Nanobody variants against a Bradyrhizobium DUF6314 protein

The target is a DUF6314 domain-containing protein from Bradyrhizobium.

Target sequence, possibly a single domain of the protein: MIADGPQAAVVSAWRSPGDVFACLRGEWKLLRRLDGRGWMQGTATFSDGADGNLAYHERGRVRLDAQEFKAERKYVFAARAAGFAVYFAETPLRLFHEVKLTLANGTLTGQASHLCAADLYRSRYAFLPDGRFTIEHEVSGPKKSYLLSTMFAR

Starting nanobody, numbered sequentially along the chain: QVQLQESGGGLVQAGDSLRLSCAASGRSISTYTIGWFRQAPGKEREFVAASRSSTMYADSVKGRFTISRNNAKNTVYLQMNSLKPEDTAVYYCVAGTDPLLVGNYKEEEYDYWGQGTQVTVSS

Predicted starting complex, target first:
Amino acid sequence: MIADGPQAAVVSAWRSPGDVFACLRGEWKLLRRLDGRGWMQGTATFSDGADGNLAYHERGRVRLDAQEFKAERKYVFAARAAGFAVYFAETPLRLFHEVKLTLANGTLTGQASHLCAADLYRSRYAFLPDGRFTIEHEVSGPKKSYLLSTMFAR
Amino acid sequence: QVQLQESGGGLVQAGDSLRLSCAASGRSISTYTIGWFRQAPGKEREFVAASRSSTMYADSVKGRFTISRNNAKNTVYLQMNSLKPEDTAVYYCVAGTDPLLVGNYKEEEYDYWGQGTQVTVSS
Repeated sequence: MIADGPQAAVVSAWRSPGDVFACLRGEWKLLRRLDGRGWMQGTATFSDGADGNLAYHERGRVRLDAQEFKAERKYVFAARAAGFAVYFAETPLRLFHEVKLTLANGTLTGQASHLCAADLYRSRYAFLPDGRFTIEHEVSGPKKSYLLSTMFAR
Repeated sequence: QVQLQESGGGLVQAGDSLRLSCAASGRSISTYTIGWFRQAPGKEREFVAASRSSTMYADSVKGRFTISRNNAKNTVYLQMNSLKPEDTAVYYCVAGTDPLLVGNYKEEEYDYWGQGTQVTVSS
């Protein structure tokens, strides 16, 4: 089915800030750019976890500075009234950040930050009208500075 | 400040397995990305693997090497299976703080380094 460029998933795809969490379930393709120096290509899944949370698991192939790596990453997403919280998948869970979403022109957006030691992680989320979403992490600190941008589609 | 001490290196035959250990002291490994680099004679150091809540492997060792950790023992392991002569190197345990897998393949992302343990794989 070429139809739609596929499935469809997609009319008013995200609905409202409070509805985004439930719409995340399932499998996504991802493409990530790493500050112009490389990319990652792979898949991510949001599956049901404990206490109504979503277990996030990405895996893929990374190319940076002419080297290739296999990588995976895990988070736990927890529902909030107007968005969600994201936790590093550790025991006990460790909060990465909380995201409150607002709607403008069919796009839901939110920002959050996380301070880890001397490094500041500024994150921006956008949930696009067509059913895709993006996550950007801008990281700055005494010894590191990078931007990564990920597009998720299904 | 975390201090890292590797052990478990040695001389083995091609096809053998070996497990390296990295004991940490001073700080808990739960707040660090812990990884392994190696340096063969006459070559640059190269990334092998890193782990925290995420895991990353160099393509050359994927499927043969497994990184794992025991937070209660403050120890990280590198299980090395199906060893080849080209795996011969000094193996270094390393610690850094970046929870995202963007620069974890680079030496500069790791502030703390062990002394290294020699692994030699004879043909």

All structures and binding outcomes here are computational predictions, and none comes from an assay.

The first variant carries L101Y in the binder's CDR3, and predicted affinity falls. Leu101 only grazes target Arg73, yet with tyrosine there the nanobody cannot be placed reliably. The larger ring may not fit, but there are no dependable contacts to confirm this. The starting design remains the running best.

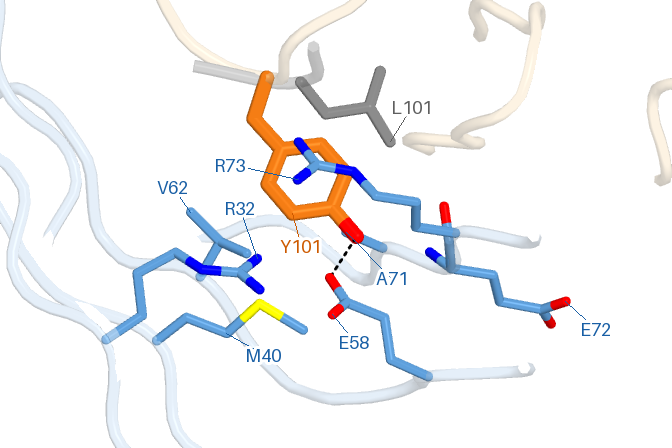
L101Y near target Ala71, Glu72 and Arg73, with the old side chain gray, the new one orange and target residues blue. Throughout, dashed lines are the polar contacts of just the one model drawn; only those that persist from model to model count as bonds in the text.

Y105Q, also in CDR3, lowers predicted affinity and is dropped. Tyr105 lies against target Leu64, Asp65 and Phe69 and forms a hydrogen bond to Asp65. The glutamine variant has no trustworthy modelled position, so the loss of aromatic packing is only a plausible cause.

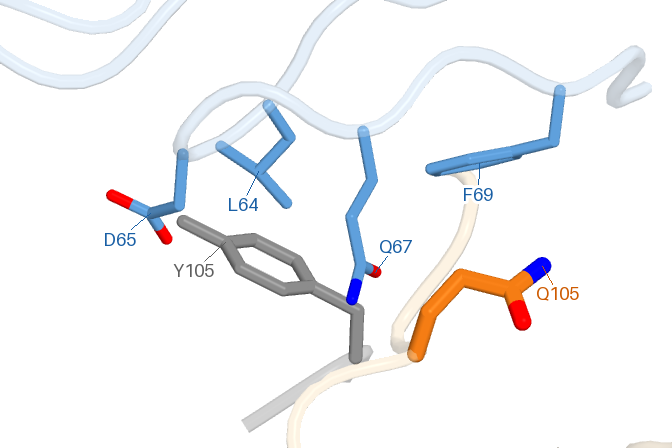
Y105Q with target Leu64, Asp65, Gln67 and Phe69.

With A58F in CDR2, predicted affinity rises. Ala58 brushes target Phe69, and Phe58 is just as lightly in touch with target Lys70. Binder Ser54 and Met56 lose their packing against target Arg73 and Phe69, respectively, and binder Tyr57 loses its backbone hydrogen bond to Lys70. These contacts do not explain the gain. A58F is carried forward.

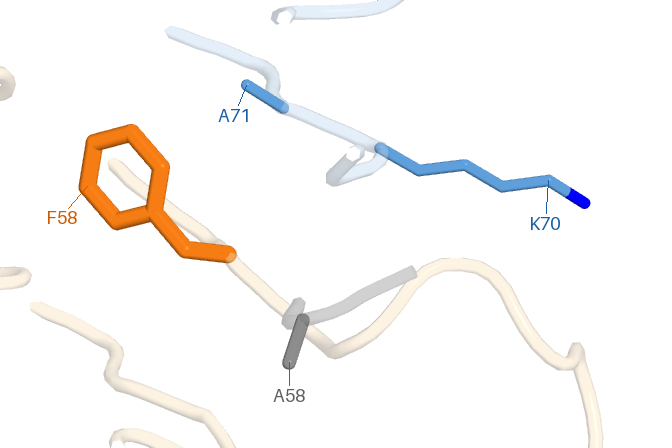
A58F near target Lys70 and Ala71, with the old binder laid onto the new pose.

The CDR3 mutation T97I makes predicted affinity fall and is not kept. Thr97 scarcely reaches target Cys116, whereas isoleucine rests against it. Closer packing alone does not account for a loss; the threonine hydroxyl may suit the loop's shape or its exposure to water better.

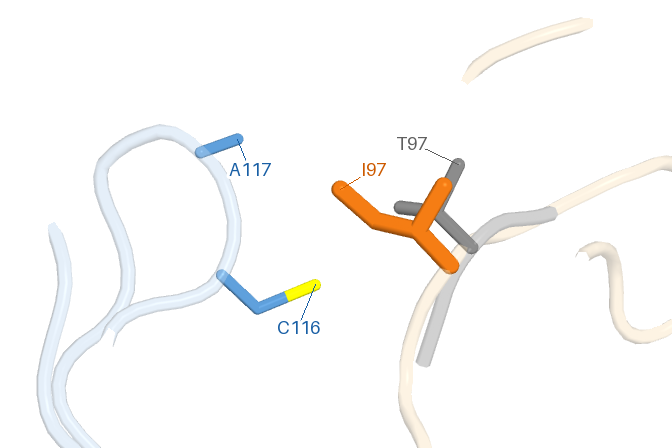
T97I beside target Cys116 and Ala117.

For L100M in CDR3, predicted affinity falls, so leucine stays. Leu100 sits among target Phe96, Tyr121, His137 and Leu148, and methionine keeps the aromatic partners but loses Leu148. A branched leucine probably fills this largely hydrophobic pocket better than a flexible, unbranched chain.

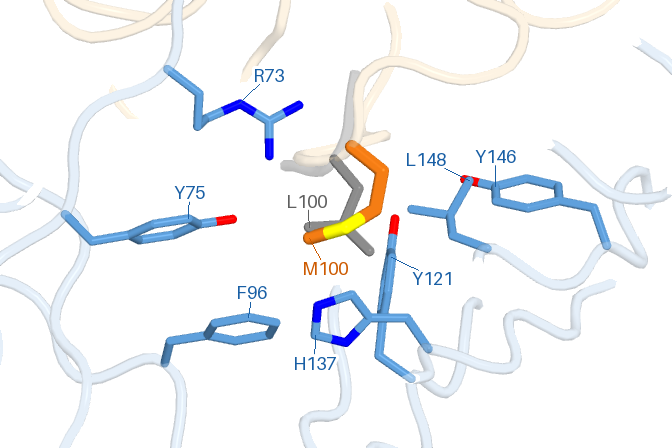
L100M among target Phe96, Tyr121, His137 and Leu148.

G103L in CDR3 raises predicted affinity. Gly103 has no consistent partner, while leucine lies against target Arg37 and Tyr146, probably covering the tyrosine ring and the nonpolar stem of the arginine. CDR2 gains too: binder Ser53 meets target Ala89, and binder Ser54 touches target Arg73 and hydrogen bonds to the backbone of target Lys74. The running best now carries A58F and G103L.

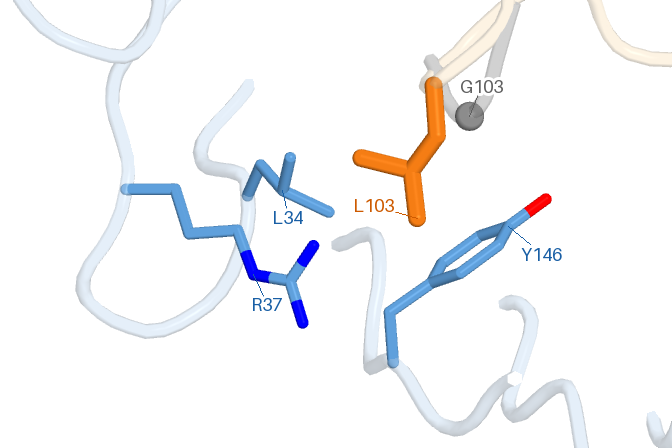
G103L with target Leu34, Arg37 and Tyr146.

The next variant pairs S53T and M56Y in CDR2, and predicted affinity falls sharply. Position 53 shifts from target Ala89 to Glu90, and position 56 gives up target Phe69 for glancing contact with Glu72 and Lys74. Binder Thr55 and Tyr57 lose their backbone hydrogen bonds to target Glu72 and Lys70, and binder Ser54 leaves target Arg73. The added bulk seems to pry CDR2 off the target strand, though neither mutation can be blamed alone. Both are discarded.

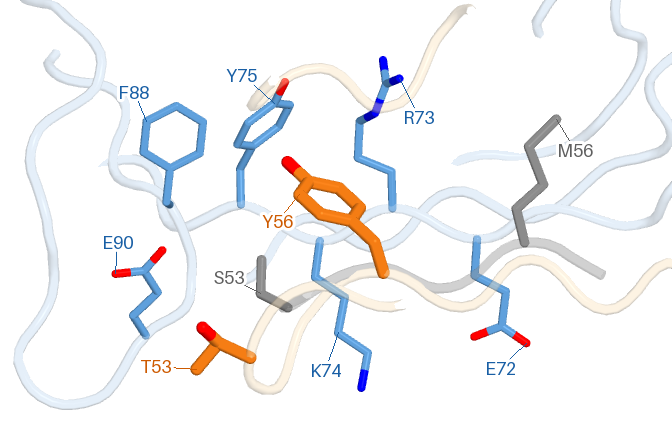
S53T and M56Y near target Glu72, Lys74 and Glu90, with the old binder laid onto the new pose.

Combining D98N and Y105R in CDR3 brings a large fall in predicted affinity, and neither is kept. Asp98 forms a salt bridge with target Lys144 and hydrogen bonds to target Tyr121 and Tyr146, while Tyr105 covers target Leu64, Asp65 and Phe69. The variant's placement is too uncertain to give new contacts. Removing the charge that pairs with Lys144, putting a charge on a partly hydrophobic patch, or both could be responsible.

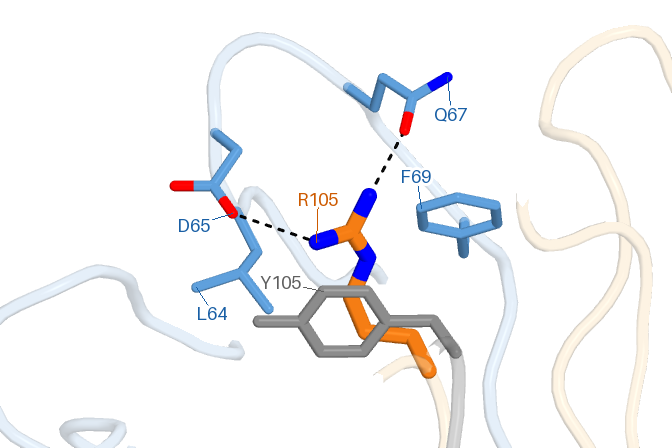
Y105R with target Leu64, Asp65, Gln67 and Phe69.

With Y105I alone, predicted affinity falls, and tyrosine is retained. Isoleucine still touches target Leu64 and Phe69 but loses both the packing and the hydrogen bond with Asp65, suggesting that hydrophobic contact is not enough here. Farther away, binder Ser54 loses its bond to target Lys74, and binder Asp59 loses packing with target Glu68 and a salt bridge to Lys70.

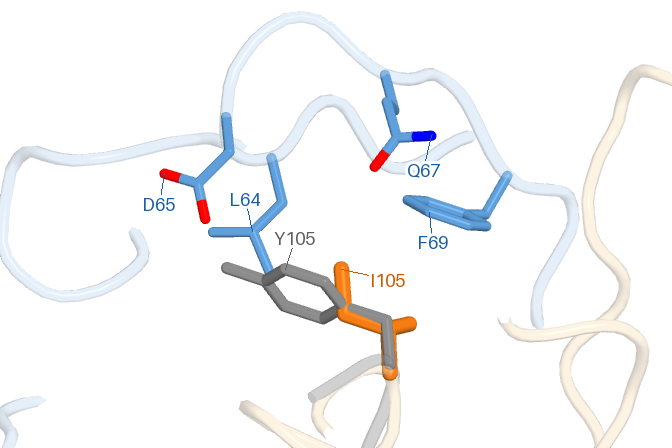
Y105I beside target Leu64, Asp65, Gln67 and Phe69.

F58H changes CDR2 position 58 again, and predicted affinity rises. In the running best, Phe58 has settled against target Phe69, and histidine does the same. The salt bridges from binder Asp59 and Lys106 to target Lys70 and Asp65 disappear, as does contact between binder Val102 and target Leu34. The contacts offer no clear reason for the gain, though a smaller, more polar ring may suit the site. His58 joins Leu103 in the running best.

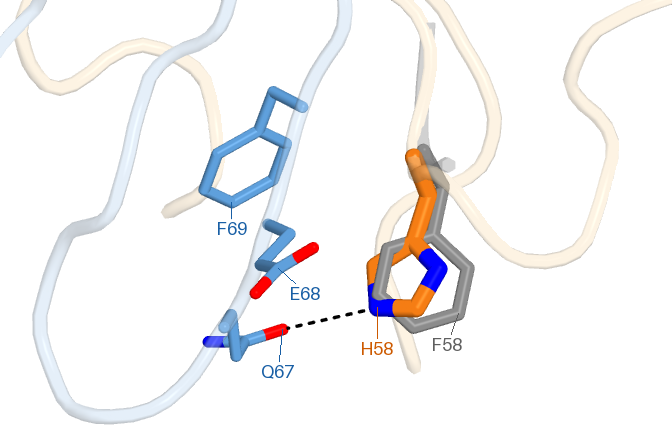
F58H next to target Gln67, Glu68 and Phe69.

When R52H in CDR2 is combined with Y105W in CDR3, predicted affinity falls steeply. His52 trades arginine's salt bridge with target Glu90 for hydrogen bonds to Glu90 and Arg94, removing a close approach of like charges with Arg94. Trp105 covers the same target patch as tyrosine and reaches Gln67, but lacks the hydrogen bond to Asp65. Binder Thr31 also meets target Arg94. The lost polar interactions may outweigh these additions, but the two mutations cannot be separated, and both are dropped.

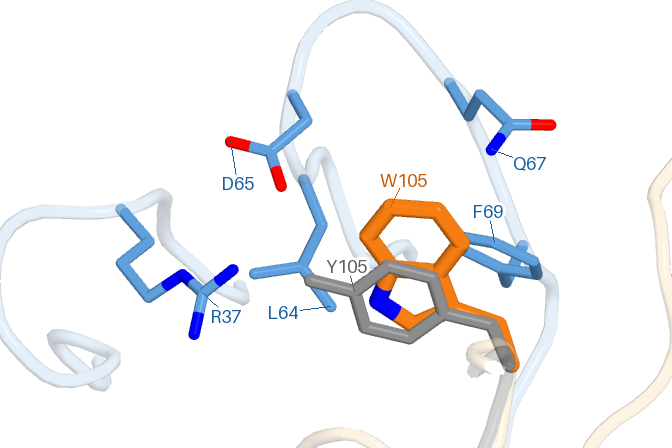
Y105W among target Arg37, Leu64, Asp65, Gln67 and Phe69.

E109K reverses a charge in CDR3, and predicted affinity falls. Glu109 forms a salt bridge with target Lys144, whereas lysine only skims Lys143 and Lys144. This positive part of the target appears to prefer an acidic partner, and glutamate stays.

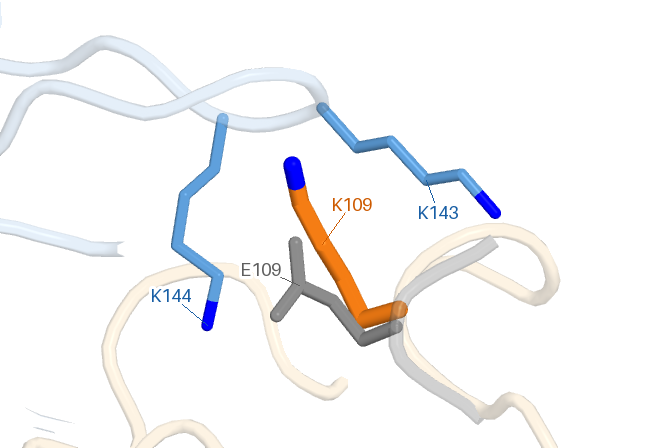
E109K near target Lys143 and Lys144.

With M56D in CDR2, predicted affinity falls far below that of the running best. Aspartate touches target Ala71 and forms a salt bridge with Arg73, and binder Val102 regains target Leu34. However, both position 56 and binder His58 lose contact with target Phe69. The new charge pair probably cannot make up for uncovering that ring, so methionine is kept.

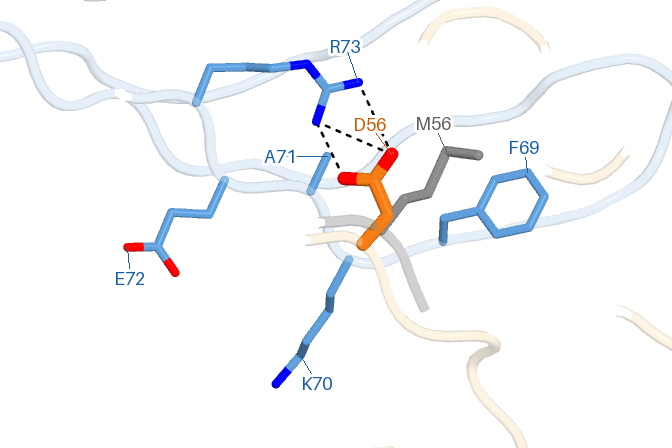
M56D with target Phe69, Ala71 and Arg73.

L100A shortens a CDR3 side chain and lowers predicted affinity. In the running best, Leu100 nestles against target Phe96, Tyr121 and His137, and its backbone hydrogen bonds to Arg73. Alanine makes only faint contact with target Arg73, Tyr121 and Tyr146, presumably leaving the pocket underfilled. Binder Val102 and Lys106 recover their contacts with target Leu34 and Asp65, but the mutation is not retained.

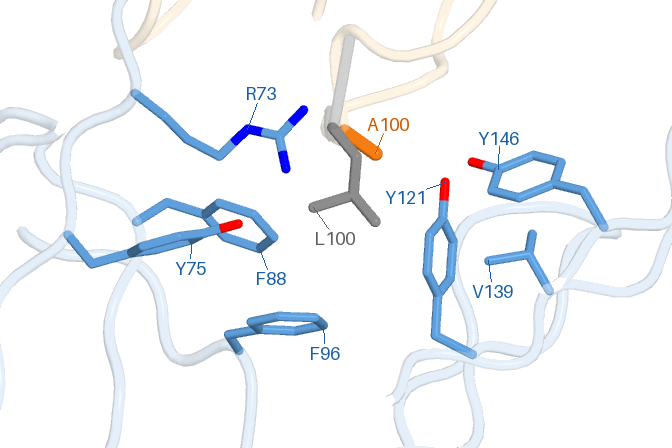
L100A among target Arg73, Phe96, Tyr121 and Tyr146.

For Y57H in CDR2, predicted affinity falls and the running best is unchanged. Either residue makes a backbone hydrogen bond with target Lys70, and binder Val102 and Lys106 again recover target Leu34 and Asp65. The contacts leave this loss unexplained.

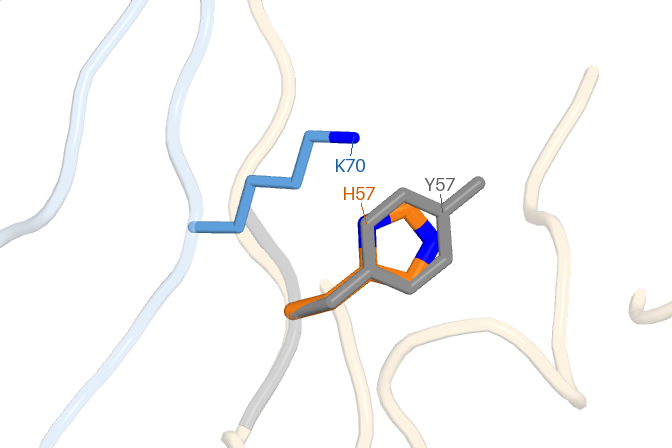
Y57H beside target Lys70.

Y105Q is tried again, now alongside His58 and Leu103, and predicted affinity falls by a wide margin. This time the contacts can be read: glutamine reaches target Leu64 and Phe69 but neither touches Asp65 nor hydrogen bonds to it. Tyrosine stays, its advantage probably being a rigid ring that covers the patch while holding a hydroxyl at Asp65.

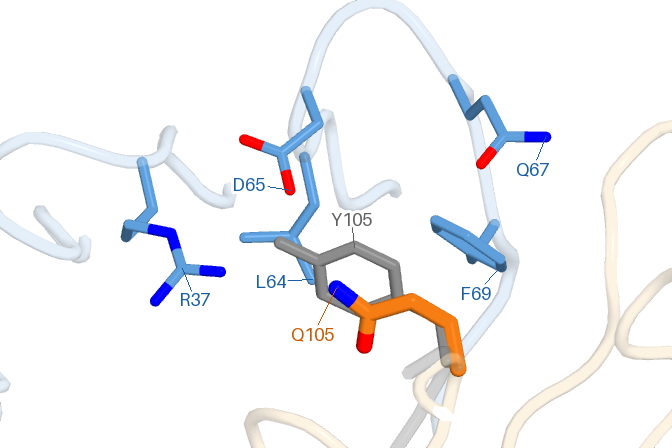
Y105Q with target Arg37, Leu64, Asp65, Gln67 and Phe69.

V102F in CDR3 leaves predicted affinity about level. Phenylalanine keeps valine's contacts with target Tyr146 and Leu148 and adds Arg32 and Arg73. Binder Leu100 and Leu103 gain target Phe88 and Leu34, respectively, and the backbone of binder Leu101 bonds to Arg73. There seems to be room for the ring, but the extra contact brings no clear benefit, so valine remains.

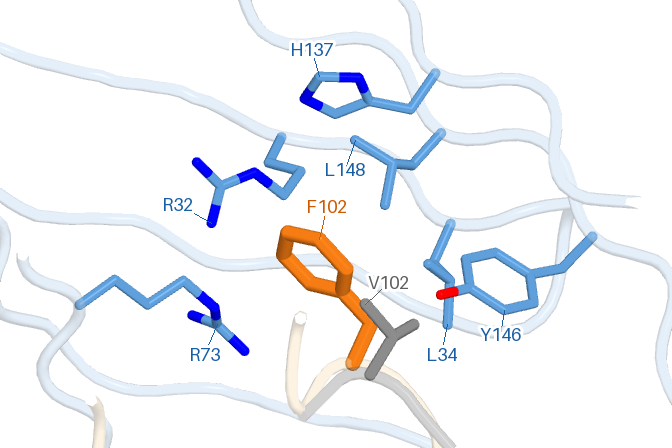
V102F among target Arg32, Arg73, Tyr146 and Leu148.

With S54N in CDR2 and N104A in CDR3, predicted affinity rises, and both are kept. Asn54 preserves serine's contact with target Arg73 and adds hydrogen bonds to Tyr75 and the backbone of Lys74. Position 104 has no lasting target contact before or after. Binder Leu100, Val102 and Lys106 also pick up target Phe88, Leu34 and Asp65, respectively. The longer reach of the Asn54 amide is a plausible cause, but Ala104 could act through loop shape, and neither is tested alone.

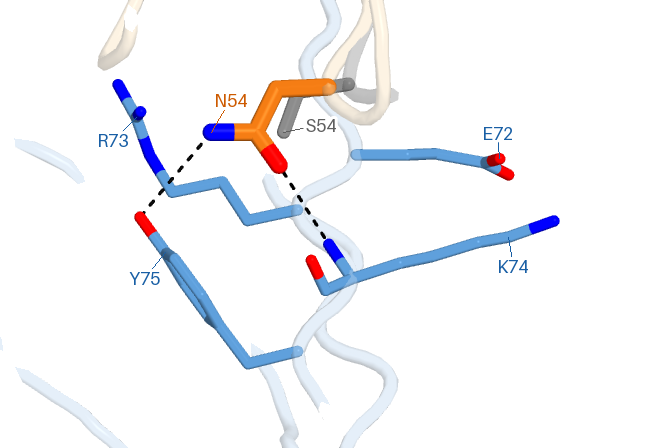
S54N with target Glu72, Arg73, Lys74 and Tyr75.

This variant is the best overall. It differs from the start by S54N, A58H, G103L and N104A, its predicted affinity is far higher, and its interface is modelled with confidence.

Final sequence: QVQLQESGGGLVQAGDSLRLSCAASGRSISTYTIGWFRQAPGKEREFVAASRSNTMYHDSVKGRFTISRNNAKNTVYLQMNSLKPEDTAVYYCVAGTDPLLVLAYKEEEYDYWGQGTQVTVSS

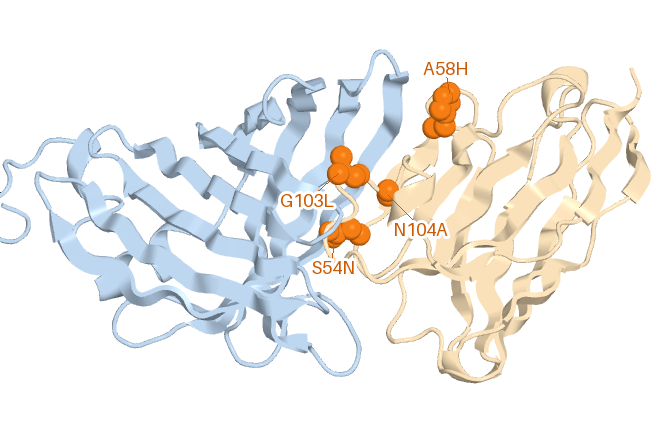
The final complex, with the target pale blue, the binder pale orange and side chains that differ from the start as orange spheres.

Against this target, the predictions favor a CDR2 that runs along the target strand, with binder Thr55, Tyr57 and Asp59 bonded backbone to backbone with target Glu72, Lys70 and Glu68. They favor covering target Phe69 with binder Met56, His58, Tyr105 and framework Phe47. The best design also has a hydrogen-bonding amide at binder position 54 and Arg52 facing target Glu90, though neither is tested in isolation.

In CDR3, the predictions favor leucine at 100 for the target's aromatic pocket, leucine over tyrosine at 101, a hydrophobic residue at 102, leucine at 103 against target Arg37 and Tyr146, and tyrosine at 105 bonded to target Asp65. Acidic side chains at binder positions 98 and 109 pair with target Lys144.

The predictions argue against replacing binder Tyr105, shrinking Leu100 or making it more flexible, putting aspartate at 56 or lysine at 109, and enlarging 53 and 56 together. They also prefer binder Thr97 to isoleucine and Tyr57 to histidine, for reasons the contacts do not reveal. Added contact alone does not reliably raise predicted affinity.